# Antibody Fv variants against a VRR-NUC domain-containing protein

The target was a VRR-NUC domain-containing protein: MREKFIEKKLVSAVKKQGGLCPKFATPGFDGMPDRIILMPKGRIAFAELKAKGKKPRPLQLSRHRLLRNLGFKVYVIDDAMQIGGVLDDI

The starting Fv, numbered sequentially along each chain, was: VH: QVQLVQSGAEVKKPGSSVKVSCKASGGTFSDIVISWVRQAPGQGLEYLGWIRIDNGATKYNEKFKGRVTITADKSTSTAYMELSSLRSEDTAVYYCARAYLGKGKIFSLRYWGQGTMVTVSS VL: DVVMTQSPLSLPVTLGQPASISCRSSQSLLDSKEQNYLYWFQQRPGQSPRRLIYKTSYRTSGVPDRFSGSGSGTDFTLKISRVEAEDVGVYYCMQGDEGLPTFGQGTKLEIK

All structures and binding effects described here were computed, and none was measured experimentally.

## Heavy R110K

Heavy Arg110, in CDR-H3, hydrogen-bonded to the backbone of target Asp88. With lysine in its place, predicted affinity was essentially unchanged, and the starting design remained the current lead. Lysine made the same bond, suggesting that either donor would serve.

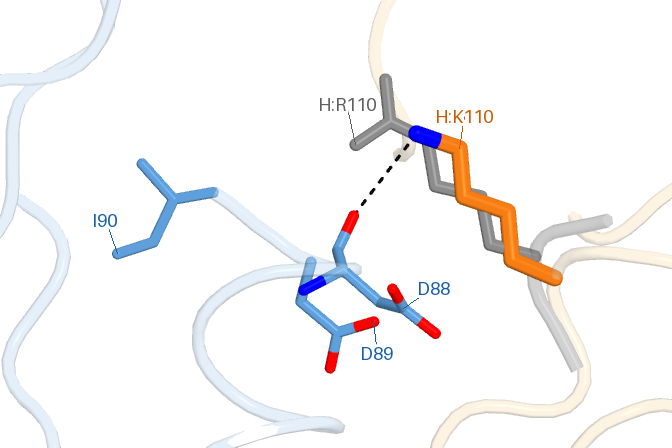
Heavy R110K, with the old side chain in gray, the new one in orange, and target Asp88, Asp89 and Ile90 in blue. Here and below, any dashes link polar atoms that lie close in one sampled model; the discussion ignores those that don't recur across predictions.

## Light T60Y

Light Thr60, in CDR-L2, had no persistent contact with the target. Tyrosine was predicted to weaken binding greatly and was dropped. The variant could not be placed reliably on the target, so its contacts offered no explanation.

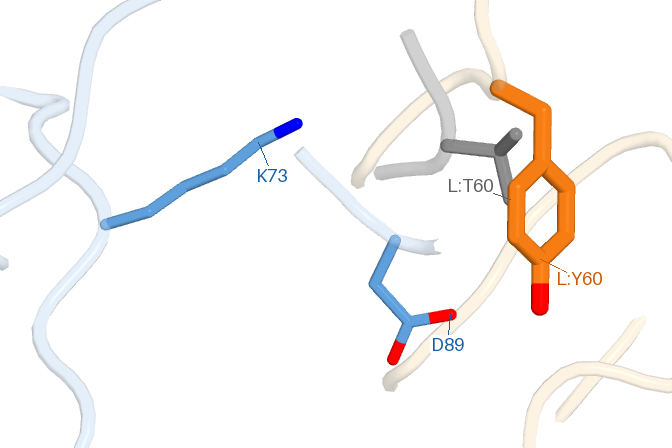
Light T60Y, with target Lys73 and Asp89.

## Light Y58F

In the same loop, light Tyr58 hydrogen-bonded to target Arg68 and the backbone of target Val74. The phenylalanine variant ranked lower, so tyrosine stayed. The new binding geometry was uncertain, but losing the hydroxyl and its hydrogen bonding was a plausible cause.

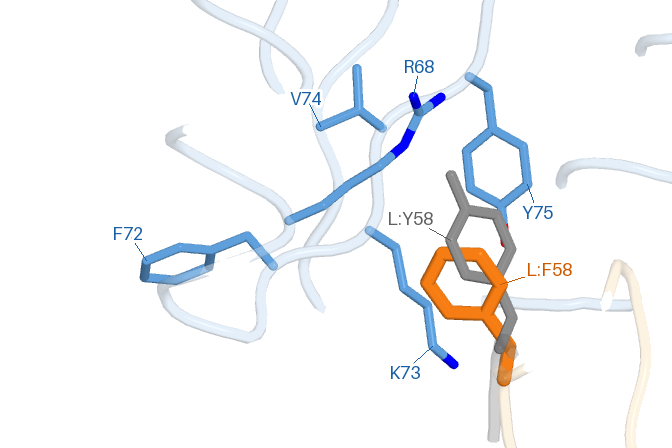
Light Y58F, with target Arg68, Phe72, Lys73, Val74 and Tyr75.

## Heavy R98Y

Heavy Arg98, at the base of CDR-H3, formed a salt bridge with target Asp88. Tyrosine was expected to reduce affinity and was not kept. No dependable model of the complex emerged, although a neutral ring would presumably be a poor replacement for a cation beside this carboxylate.

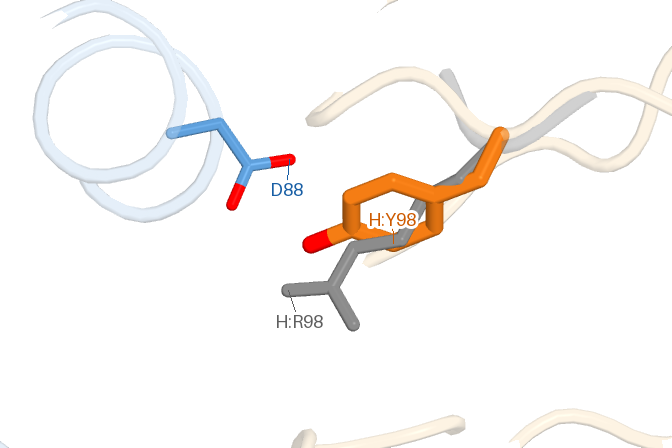
Heavy R98Y, overlaid on the earlier design's pose, with target Asp88.

## Heavy G102S

Heavy Gly102, in CDR-H3, only grazed target Gln82. Serine brought a large predicted gain, and this variant became the current lead.

The serine hydrogen-bonded to Asp79 in a target loop. Contacts also appeared in CDR-L1: light Lys33 packed against target Val76 and paired with target Asp78, while light Glu34 met target Leu61. The new bond, perhaps helped by a less flexible backbone, may have settled the Fv in a position where both chains engaged more fully.

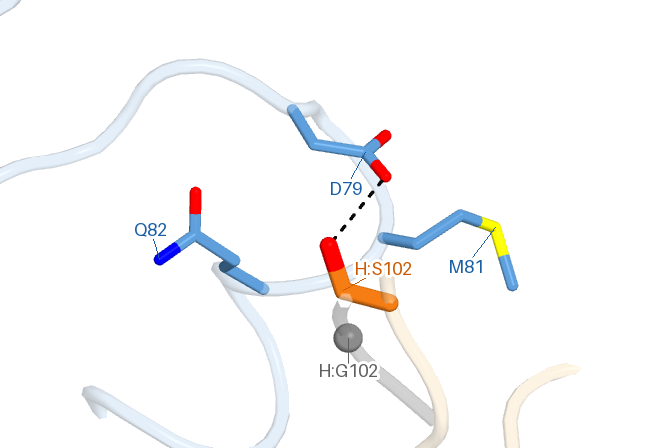
Heavy G102S, with target Asp79, Met81 and Gln82.

## Light K33N

Light Lys33 now lay against target Pro56 and Val76 and formed a salt bridge with target Asp78. Predicted affinity was higher with asparagine, which was carried forward. Only the Val76 contact survived, so the contacts did not explain the gain. Possibly a short, neutral amide cost less to desolvate and immobilize than lysine.

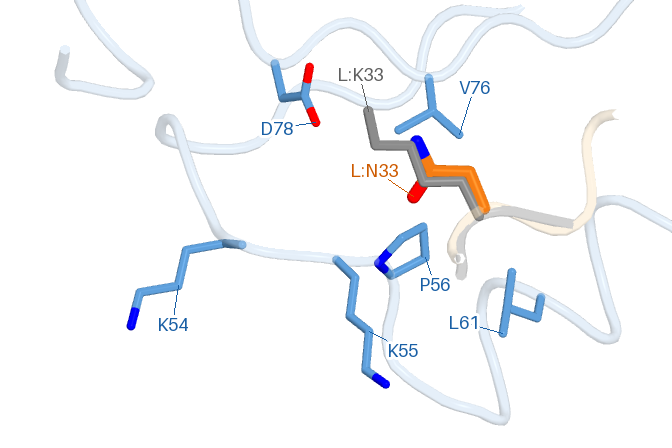
Light K33N, with nearby target residues including Pro56, Val76 and Asp78.

## Heavy S108R

In the current lead, heavy Ser108 of CDR-H3 made only glancing contact with target Asp88 and Asp89. The arginine variant ranked far lower and was discarded.

Arginine formed a salt bridge with target Asp89 and a hydrogen bond to the backbone of target Gly85, packing against both. However, heavy Ser102 lost its bond to target Asp79, and heavy Phe107 came away from target Gln82 and Gly85. Accommodating the long side chain probably disturbed the rest of the loop.

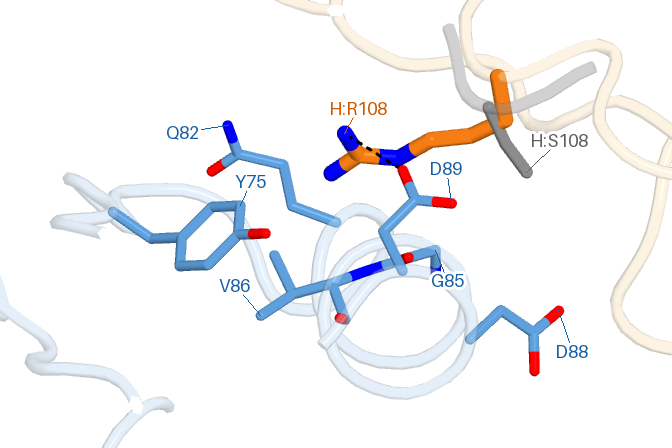
Heavy S108R, with nearby target residues including Gln82, Gly85, Asp88 and Asp89.

## Light S32Q/S61D

Light Ser32 in CDR-L1 rested against target Lys55, and light Ser61 in CDR-L2 brushed target Ile90. Substituting glutamine and aspartate, respectively, left predicted affinity about level, and neither was kept. Light Gln32 preserved the lysine contact, while light Asp61 packed against target Arg43 without forming a salt bridge.

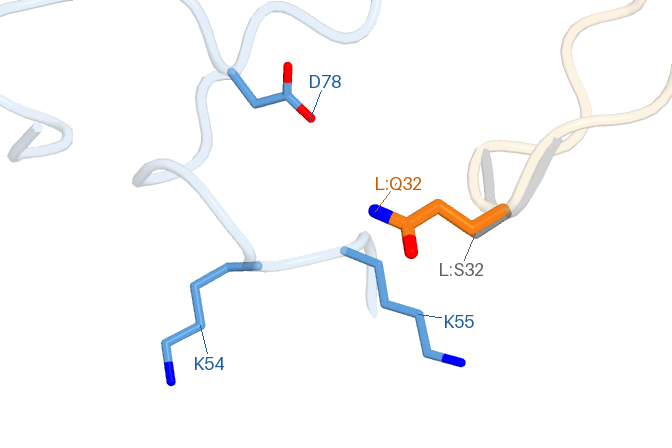
Light S32Q, with target Lys54, Lys55 and Asp78.

## Heavy Y100F

Heavy Tyr100, in CDR-H3, lay across Gly84, Gly85 and Asp88 of a target helix and hydrogen-bonded to that aspartate. Phenylalanine ranked about the same, leaving the current lead in place. The ring kept its packing without the hydrogen bond, which suggested that covering the flat, glycine-rich surface mattered more than the hydroxyl.

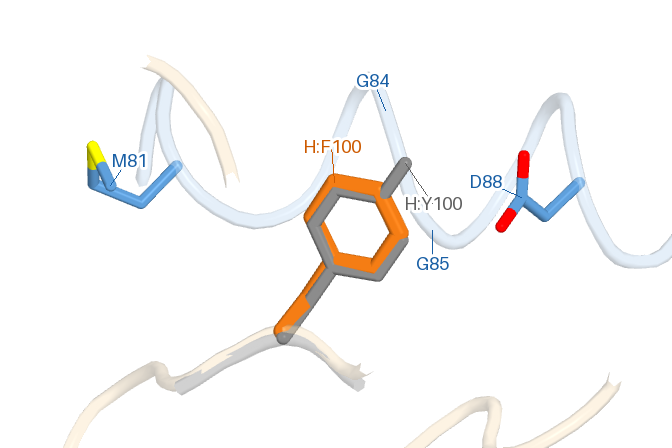
Heavy Y100F, with target Met81, Gly84, Gly85 and Asp88.

## Heavy K103D/F107Y

Two CDR-H3 residues changed together: heavy Lys103, which formed a salt bridge with target Asp78, and heavy Phe107, which packed against target Gln82 and Gly85. The result was a predicted loss, and the pair was set aside.

Heavy Asp103 paired with target Lys52 instead, and heavy Tyr107 kept the ring's packing while adding a bond to the Gln82 backbone. Meanwhile, heavy Ser102 lost its bond to target Asp79, and light Tyr54 and Tyr58 lost packing against target Lys73 and Arg68, respectively. Charge reversal beside two target aspartates was a likely cause, but neither substitution was tested alone.

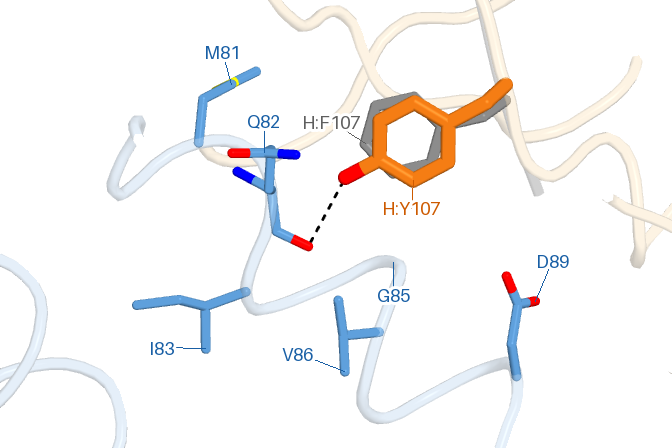
Heavy F107Y, with nearby target residues including Gln82, Gly85 and Asp89.

## Light Y54K

Light Tyr54, a framework residue, packed against target Lys73, Tyr75 and Asp89, hydrogen-bonding to the first two and to the backbone of the third. Lysine was expected to reduce affinity sharply and was rejected.

It contacted only target Asp89, through packing and a salt bridge, and heavy Tyr100 lost its bond to target Asp88. An ion pair apparently could not replace a ring that spanned the target's strand and helix.

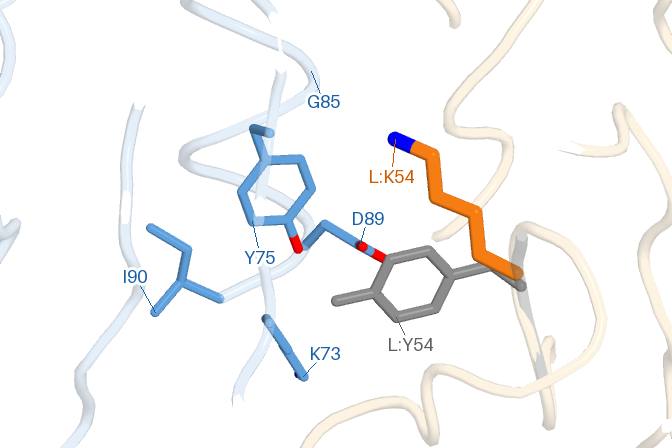
Light Y54K, with target Lys73, Tyr75, Gly85, Asp89 and Ile90.

## Light D97F

Light Asp97, in CDR-L3, had no stable partner on the target. Phenylalanine was predicted to strengthen binding and joined the current lead. It made no lasting target contact either, although light Asn33 gained a hydrogen bond to target Asp78. The benefit was presumably indirect, perhaps from altered loop packing or the removal of a negative charge.

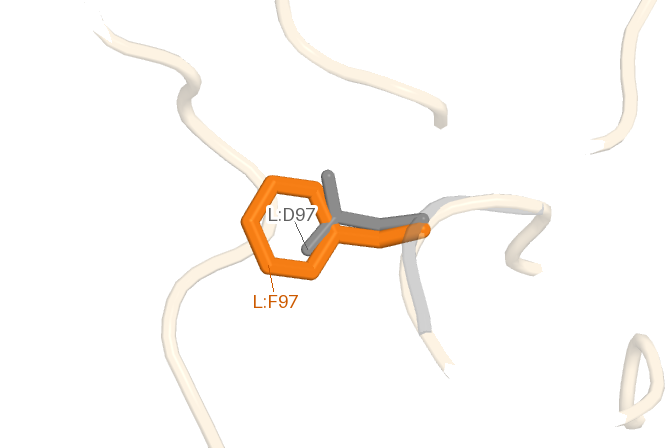
Light D97F, with no target residue near enough to be drawn.

## Heavy D31N/R98K

Heavy Asp31, in CDR-H1, scarcely reached target Met81, while heavy Arg98 still paired with target Asp88. With asparagine and lysine at these positions, the variant ranked higher and became the current lead.

Heavy Asn31 packed against target Met81 and hydrogen-bonded to its backbone, and heavy Lys98 kept the salt bridge. Heavy Phe29 also gained packing against target Ala13, Ile83 and Gly84. Closer seating of CDR-H1 may have explained the gain, though it could not be assigned to either substitution alone.

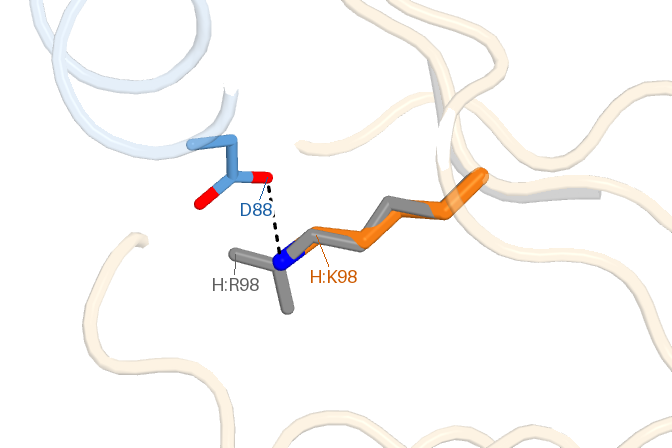
Heavy R98K, with target Asp88.

## Heavy Y100F / light Q35M

Heavy Tyr100 still covered target Gly84, Gly85 and Asp88, and light Gln35 in CDR-L1 skimmed target Arg68 and Val74. Introducing phenylalanine and methionine made little predicted difference, so the current lead stood.

Light Met35 packed against target Arg68, but heavy Phe100 touched only the glycines, and light Asn33 lost its bond to target Asp78. These changes may have offset one another, or each may have been minor.

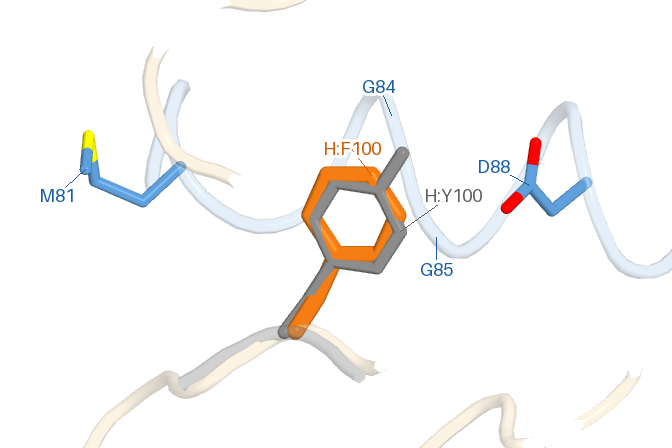
Heavy Y100F, with target Met81, Gly84, Gly85 and Asp88.

## Heavy R110Y / light Q35D

Heavy Arg110 bonded to the backbone of target Asp88, while light Gln35 lay at the fringe of target Arg68 and Val74. The tyrosine and aspartate pair had no clear effect on predicted affinity and was not adopted.

Light Asp35 formed a salt bridge with target Arg68, whereas heavy Tyr110 lost the backbone bond and only grazed target Asp88 and Asp89. One interaction may simply have been traded for another.

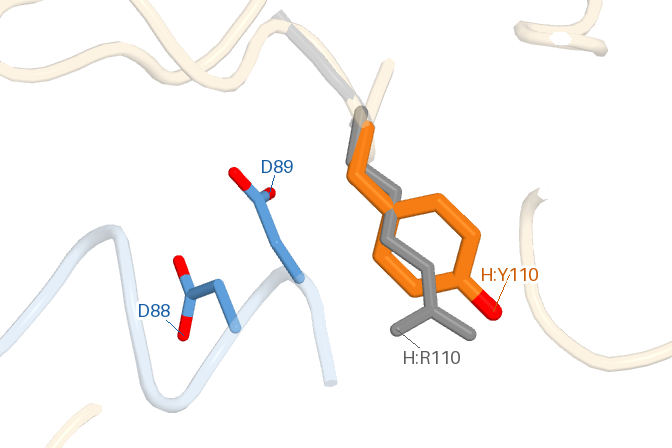
Heavy R110Y, with target Asp88 and Asp89.

## Heavy D31N/R98K/G102S with light K33N/D97F

The best design overall combined these substitutions, had a confidently modelled interface, and ranked far higher than the start in predicted affinity.

Its sequence was: VH: QVQLVQSGAEVKKPGSSVKVSCKASGGTFSNIVISWVRQAPGQGLEYLGWIRIDNGATKYNEKFKGRVTITADKSTSTAYMELSSLRSEDTAVYYCAKAYLSKGKIFSLRYWGQGTMVTVSS VL: DVVMTQSPLSLPVTLGQPASISCRSSQSLLDSNEQNYLYWFQQRPGQSPRRLIYKTSYRTSGVPDRFSGSGSGTDFTLKISRVEAEDVGVYYCMQGFEGLPTFGQGTKLEIK

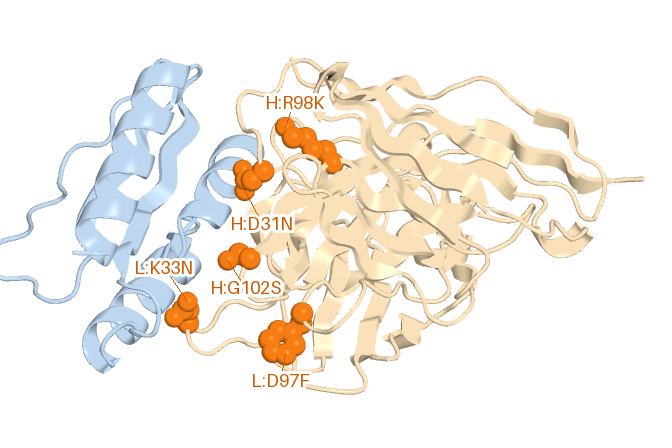
The final complex, with the target in pale blue, the Fv in pale orange, and side chains that differ from the start as orange spheres.

The predictions favored a binder that covered the target helix from Met81 to Asp89 and the neighboring strand around Tyr75. On the heavy chain, that meant a cation at position 98 for target Asp88, aromatic rings at 100 and 107 over the helix glycines, and serine at 102 for target Asp79. Heavy Lys103 complemented target Asp78, while heavy Phe29 and Asn31 extended the packing. Heavy position 110 and the hydroxyl of heavy Tyr100 appeared more tolerant of change.

On the light chain, the models favored tyrosines at 54 and 58, which combined packing with hydrogen bonds, along with asparagine at 33 and phenylalanine at 97, just outside the contact surface. Light Arg51 paired with target Asp89 but was never varied.

The changes to avoid were bulky replacements for heavy Ser108 or light Thr60, loss of the charge at heavy 98, replacement of light Tyr54 or Tyr58, and the heavy K103D/F107Y pair. Variants that gained a salt bridge while disrupting established aromatic packing consistently ranked lower.